Q: The target is human UPF0696 protein C11orf68: EDGFTAEHLAAEAMAADMDPWLVFDARTTPATELDAWLAKYPPSQVTRYGDPGSPNSEPVGWIAVYGQGYSPNSGDVQGLQAAWEALQTSGRPITPGTLRQLAITHHVLSGKWLMHLAPGFKLDHAWAGIARAVVEGQLQVAKVSPRAKEGGRQVICVYTDDFTDRLGVLEADSAIRAAGIKCLLTYKPDVYTYLGIYRANRWHLCPTLYESRFQLGGSARGSRVLDRANNVELT

The starting minibinder is: DPEEVEKLIEKLIELIRRALERARRLAEEGRVDEAIWLLIKARILAYIYAELTGDTSLVREVLREAVEILREIAEKTGDPKAEEALKLAEEALKSVE

This is the structural model for those sequences.
């Protein structure tokens, strides 16, 4: 945790990925079943390892909703990995620009807006709003972490297809705000996840590309979005 | 904290084993893309292990296992993704032997 934060985060993420997921898949499940599913599996009550009294008796790595248009395409992840390994031994500088170029070259372009919420009604309500937005087609794919044994904040991830498509990223931010979400959002390209790069990594890379802050005043967008890499406001 | 590091090392070894076992099962089921992704995860975990311990033997073992799995997939299916992954894994294995 403190002394090996990136390594611990990578191991925990991979463990969660390999454990079972609870999935509502709109491609195969009627939308009318969503509310019952949300009531059965509120993220504040679904436990990581199947604690007594929780709705799950087995470990759950993630709770996810796939939209009608979800088409998984990770891109050239194996070529990405090979190029990343070669880069590390080349002596060339490793920078955010380097990671961006690797992602573009290998067509690993997806990314996600993240929000962190404590277990309870606010988390479950936020997740339900996001899940409905996915099933209704305003968003494509989302997932939420289950409740950890010690408690603590849980994360909702809302995916977009292309982190280089600023319009698409901003449209997803707007859809999240339309679901009533007012907390801080951060955006991370998936290239970092596919390479096992988390915060406090040994290359001092910051995986956060954008920040979104809720903005009072009733604009249709409802947020102020900052490009962290270039220190430029997009909105 | 030495105790936290030891626990992380033990977790890495277990996760690598799980990833390789699942990759082999997925390969037998013909789920090539998912098998390749698990082999990549195993490799990332092995590099983390090597960084924490200074021991690169697990990277070699993971690569050796990946070559075996990918060769079987490529021979049985002719899938271009498996053939490319095999080539890349073989190149990586040569570089660490």
């Amino acid at each position: 945790e403190d002394g090996f934060t990136a390594e611990h985060l990578a191991a925990e993420a991979m463990a969660a990925d390999m454990d079972p997921w609870l999935v509502f898949d709109a491609r195969t499940t009627p939308a009318t079943e969503l509310d019952a599913w949300l009531a059965k599996y509120p993220p504040s009550q679904v436990t990581r390892y199947g604690d007594p009294g929780s709705p799950n008796s087995e470990p759950v790595g993630w709770i996810a909703v796939y939209g009608q248009g979800y088409s998984p395409n990770s891109g050239d992840v194996q070529g990405l990995q090979a190029a990343w390994e070669a880069l590390q031994t080349s002596g060339r500088p490793i920078t955010p620009g380097t990671l961006r170029q690797l992602a573009i070259t290998h067509h690993v372009l997806s990314g996600k807006w993240l929000m962190h919420l404590a277990p309870g009604f606010k988390l479950d309500h936020a997740w339900a709003g996001i899940a409905r937005a996915v099933v209704e087609g305003q968003l494509q794919v989302a997932k939420v972490s289950p409740r950890a044994k010690e408690g603590g904040r849980q994360v909702i991830c809302v995916y977009t297809d292309d982190f280089t498509d600023r319009l698409g990223v901003l449209e997803a931010d707007s859809a999240i705000r339309a679901a009533g979400i007012k907390c801080l959002l951060t955006y991370k390209p998936d290239v970092y996840t596919y390479l096992g790069i988390y915060r406090a990594n040994r290359w001092h890379l910051c995986p956060t590309l954008y920040e979104s802050r809720f903005q009072l005043g009733g604009s249709a967008r409802g947020s102020r979005v900052l490009d962290r890499a270039n220190n430029v406001e997009l909105t | 904290d030495p105790e936290e590091v030891e626990k992380l090392i033990e977790k890495l070894i277990e996760l690598i084993r799980r990833a390789l076992e699942r990759a082999r099962r997925l390969a037998e089921e013909g789920r090539v893309d998912e098998a390749i992704w698990l082999l990549i995860k195993a490799r990332i975990l092995a590099y983390i292990y090597a960084e924490l311990t200074g021991d690169t033997s697990l990277v070699r073992e993971v690569l050796r296992e990946a070559v075996e799995i990918l060769r079987e997939i490529a021979e049985k299916t002719g899938d271009p993704k498996a053939e490319e992954a095999l080539k890349l894994a073989e190149e990586a294995l040569k570089s660490v032997e």

A: Every structure and binding effect discussed here is calculated, not measured.

Q: What do V5→K and S57→E do to the binder?

A: Together they are predicted to be harmless but no help, so the starting design remains the parent, the best design so far. Binder K5 lies against target F4 as valine did, presumably using the hydrocarbon part of its side chain. Binder position 57 has no stable contact with either residue in place.

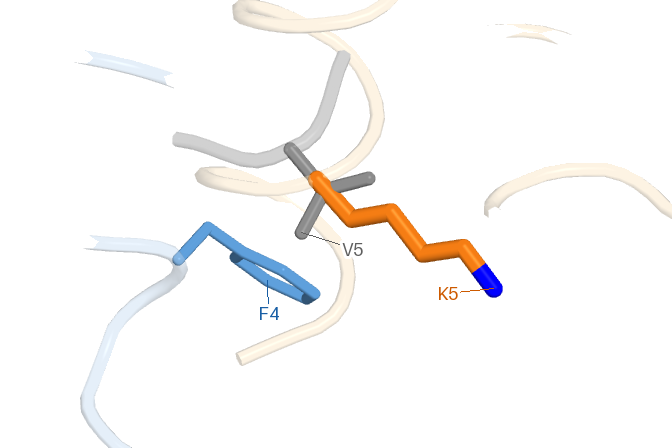
Binder V5→K beside target F4, with the old side chain gray, the new one orange and the target blue. Here and below, any dashes link polar atoms that lie close in one sampled model; the text counts only contacts that most of the models share.

Q: How about L15→I with I40→H?

A: This mutant comes out behind in the prediction and is dropped. Binder position 15 keeps target A11 and A15 but trades M18 for M14. Binder H40 keeps target Q81, leaves V77 and Q78, and hydrogen-bonds to E85. The binder shifts, and its W37 loses target V77 and Y194, so new polar contacts may not repay the lost nonpolar ones.

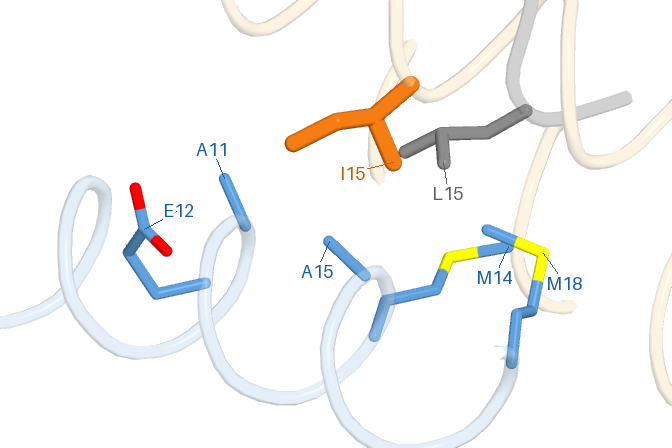
Binder L15→I with target A11, E12, M14, A15 and M18.

Q: And V5→K paired with A85→R?

A: The calculation strongly favors the pair, which becomes the parent. Binder A85 only grazed target Q78, whereas the longer arginine rests against it and forms a hydrogen bond. Binder K5 keeps target F4. The binder's R43 also gains a hydrogen bond to target Q81, and its I44 meets target Y194. Better engagement of the glutamines may explain the gain, though neither replacement is tested alone.

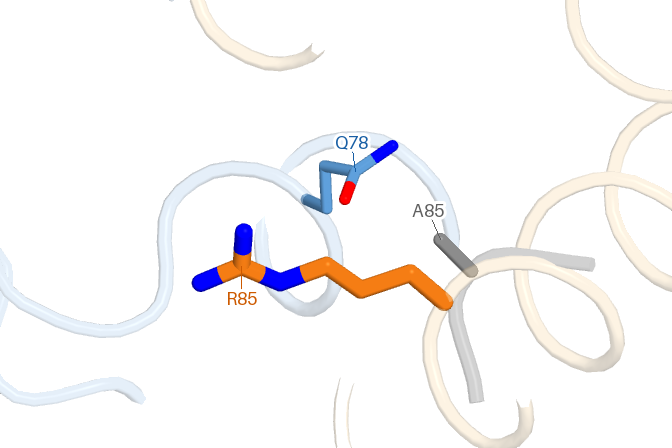
Binder A85→R beside target Q78.

Q: What happens with L45→I, S57→E and R85→A?

A: The mutant underperforms in silico, and the parent stays. Binder I45 adds target A10 to its M14 contact, while binder E57 finds no steady partner. Back at alanine, binder position 85 bonds to target Q78 only through its backbone, and binder R43 loses its bond to target Q81. Those losses may matter, but the three effects cannot be separated.

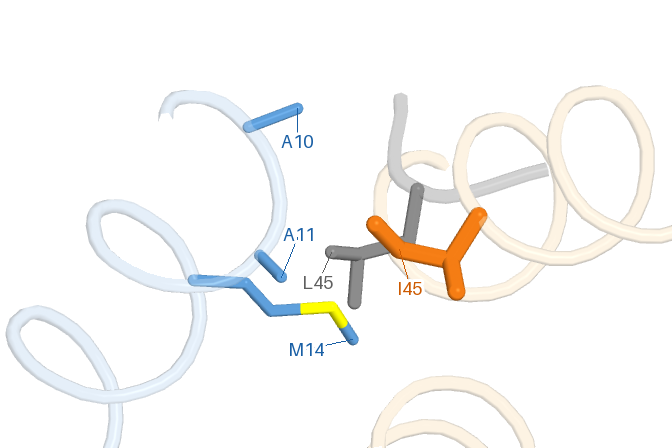
Binder L45→I with target A10, A11 and M14.

Q: What about S95→A alone?

A: It is predicted to be neutral and is not kept. Binder position 95 touches target E85 as either serine or alanine, suggesting that the hydroxyl adds little here.

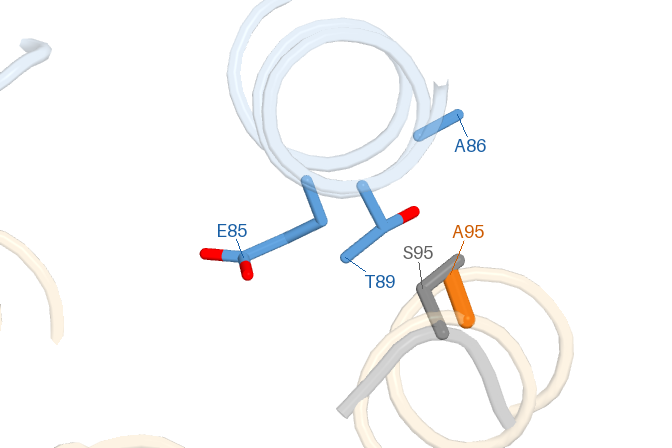
Binder S95→A with target E85, A86 and T89.

Q: How does I48→K fare?

A: It is predicted to be very harmful and is discarded. In the binder's second helix, I48 sat against target E7, G196 and Y198. Lysine keeps E7 and bonds to the G196 backbone but loses Y198. The binder's R43 and I44 also lose target Q81 and M14, respectively. This spot seems to suit a branched hydrophobic side chain better than a flexible, charged one.

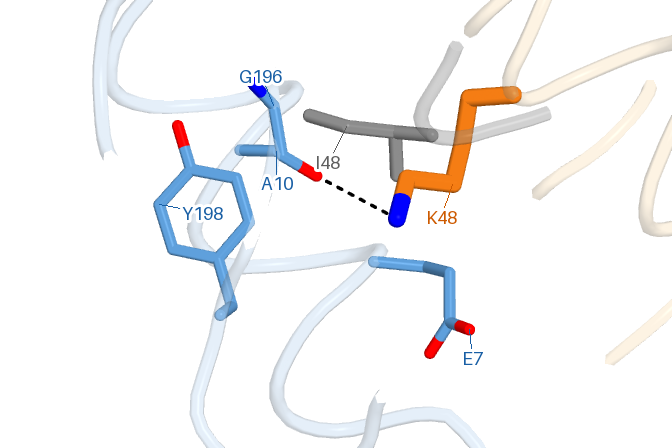
Binder I48→K with target E7, A10, G196 and Y198.

Q: What comes of L52→M, R85→A and L88→I?

A: They come out ahead in the prediction, and all three enter the parent. Binder M52 keeps target F4 and also reaches E7, perhaps because methionine is longer and more flexible. Binder I88 keeps target Q78 but gives up G79 and A82, and binder A85 loses arginine's hydrogen bond to that glutamine. That bond thus appears dispensable here, and the contacts do not fully explain the gain.

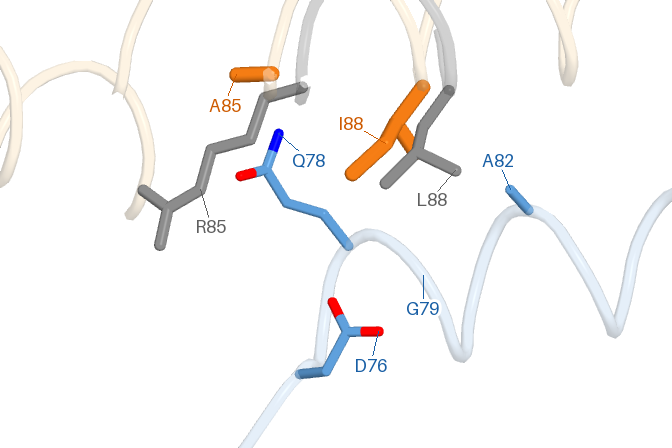
Binder L88→I and R85→A with target D76, Q78, G79 and A82.

Q: And I36→K, A50→E and S95→A?

A: The calculation finds little difference, so the parent stands. Binder position 50, previously without a steady partner, forms a salt bridge with target R202, but binder E51 stops nestling against that arginine. Binder K36 only skims target Q78, where isoleucine sat snugly, and binder A95 leaves target E85 for a faint touch on T89. Gains and losses may cancel.

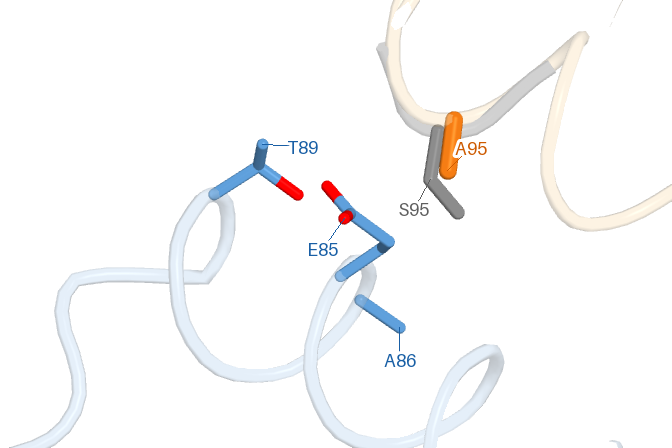
Binder S95→A shown with target E85, A86 and T89.

Q: What do R43→K, L63→M and I88→L do?

A: They tie with the parent in silico and are not adopted. Binder position 43 exchanges its hydrogen bond to target Q81 for a salt bridge with E85. Binder M63 also reaches that glutamate, which leucine did not steadily do. Binder position 88 meets target Q78 as either isomer.

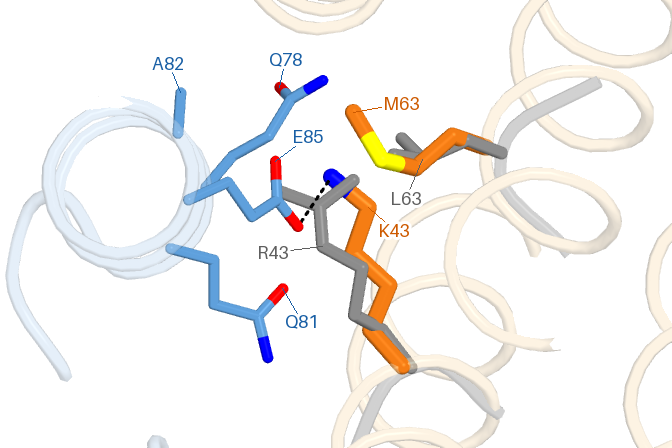
Binder R43→K and L63→M with target Q78, Q81, A82 and E85.

Q: How about I36→K, L63→I and V96→I?

A: The prediction is about level, leaving the parent unchanged. Binder I63 gains contact with target E85 while binder I96 nearly loses it, possibly an even trade. Binder K36 again loosens the contact with target Q78.

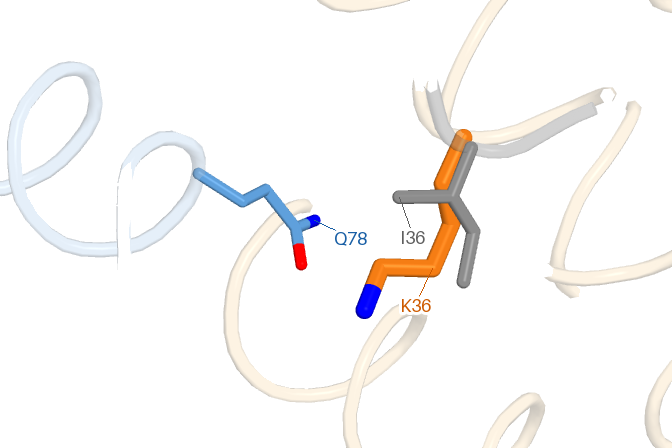
Binder I36→K beside target Q78.

Q: What does R43→K do by itself?

A: It is strongly disfavored by the calculation and is set aside. Binder K43 still touches target Q81 but swaps the hydrogen bond there for a salt bridge with E85. Meanwhile binder I40 slips from target V77 and Q78 toward Q81, which may contribute. Since the same replacement is tolerated alongside L63→M and I88→L, its effect seems to depend on its surroundings.

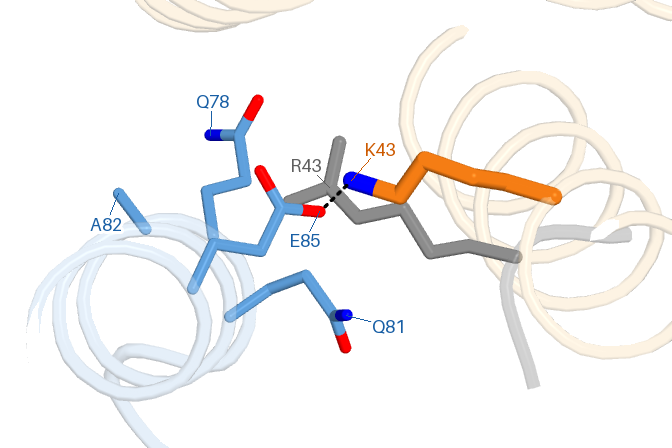
Binder R43→K with target Q78, Q81, A82 and E85.

Q: And M52→K with I88→T?

A: This mutant falls far behind in the prediction, so neither is kept. Binder K52 forms a salt bridge with target E7 but loses F4, as does binder K5. Binder T88 hydrogen-bonds to target Q78, where isoleucine lay against it, and touches A82. Uncovering the aromatic ring of target F4 is a plausible cost, though either replacement could be responsible.

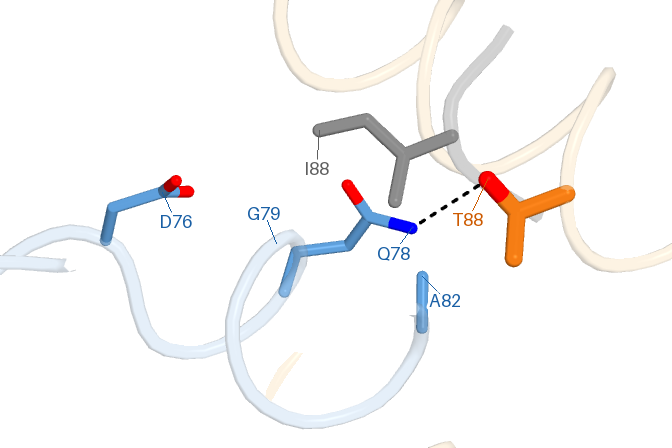
Binder I88→T with target D76, Q78, G79 and A82.

Q: What about I36→K, R43→K, L45→I and L63→M together?

A: The mutant slightly outperforms the parent in silico and takes its place. Binder K43 trades the hydrogen bond to target Q81 for a salt bridge with E85, which binder M63 now touches too. Binder I45 keeps target M14, and binder K36 mostly lets go of target Q78. The binder's S95 and V96 also gain target T89. Methionine at 63 accompanies lysine at 43 in both mutants that tolerate it, hinting at cooperation without proving it.

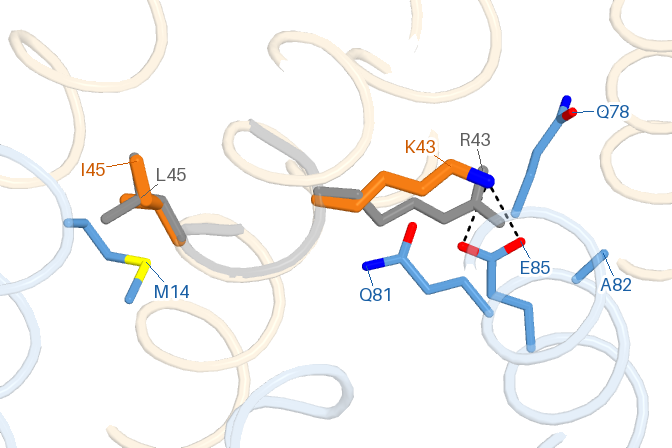
Binder R43→K and L45→I with target M14, Q78, Q81, A82 and E85.

Q: How do L8→E, I44→R and I88→Q fare?

A: They are predicted to be very harmful and are rejected. In the parent, binder L8 meets target E7 and H8, binder I44 meets target M14 and Y194, and binder I88 meets target Q78. The mutant cannot be placed reliably on the target, so its contacts are unknown. A glutamate near another glutamate, or an arginine on a largely nonpolar patch, could be to blame.

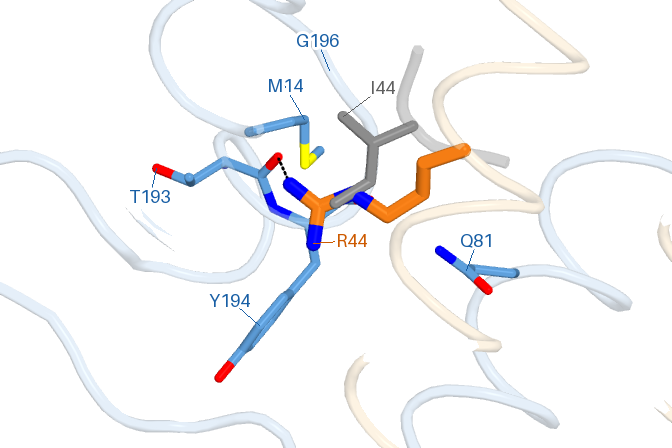
Binder I44→R with target M14, Q81, T193, Y194 and G196.

Q: Which design is best overall?

A: The one carrying V5→K, I36→K, R43→K, L45→I, L52→M, L63→M and L88→I, which comes out far ahead of the start in the prediction, with a confidently modelled interface: DPEEKEKLIEKLIELIRRALERARRLAEEGRVDEAKWLLIKAKIIAYIYAEMTGDTSLVREVMREAVEILREIAEKTGDPKAEEALKIAEEALKSVE

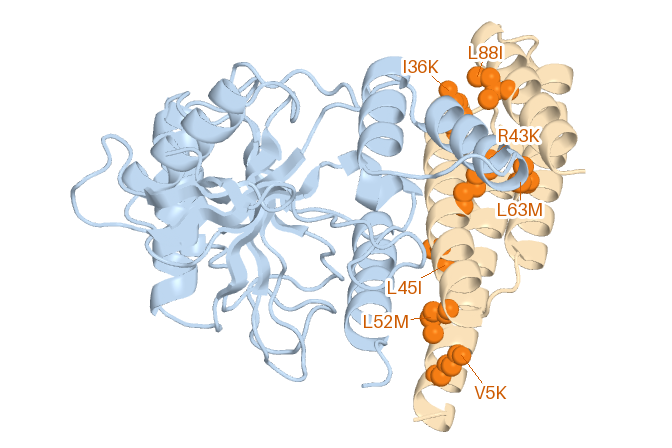
The final complex, with the target pale blue, the binder pale orange and side chains that differ from the start as orange spheres.

Q: What does this target want from a binder?

A: The predictions favor a hydrophobic face centered on the binder's second helix: L38 against target M18, I40 against V77, I44 and I45 against M14, I48 against Y198, and M52 against F4 and E7. The binder's L8, L15 and I88 extend that face.

Around it, the favored design has complementary charges, with binder K11, K41 and E51 pairing with target E12, D17 and R202. Target E85 receives a hydrogen bond from binder Y47 and a salt bridge from binder K43, though that lysine matches or beats arginine only in mutants that also carry M63. Binder positions 5, 36 and 95 appear more forgiving.

The calculation disfavors lysine at binder position 48, and combinations that put polar or charged side chains at 8, 40, 44, 52 or 88. It generally favors keeping those nonpolar contacts, even when a replacement offers a new hydrogen bond or salt bridge.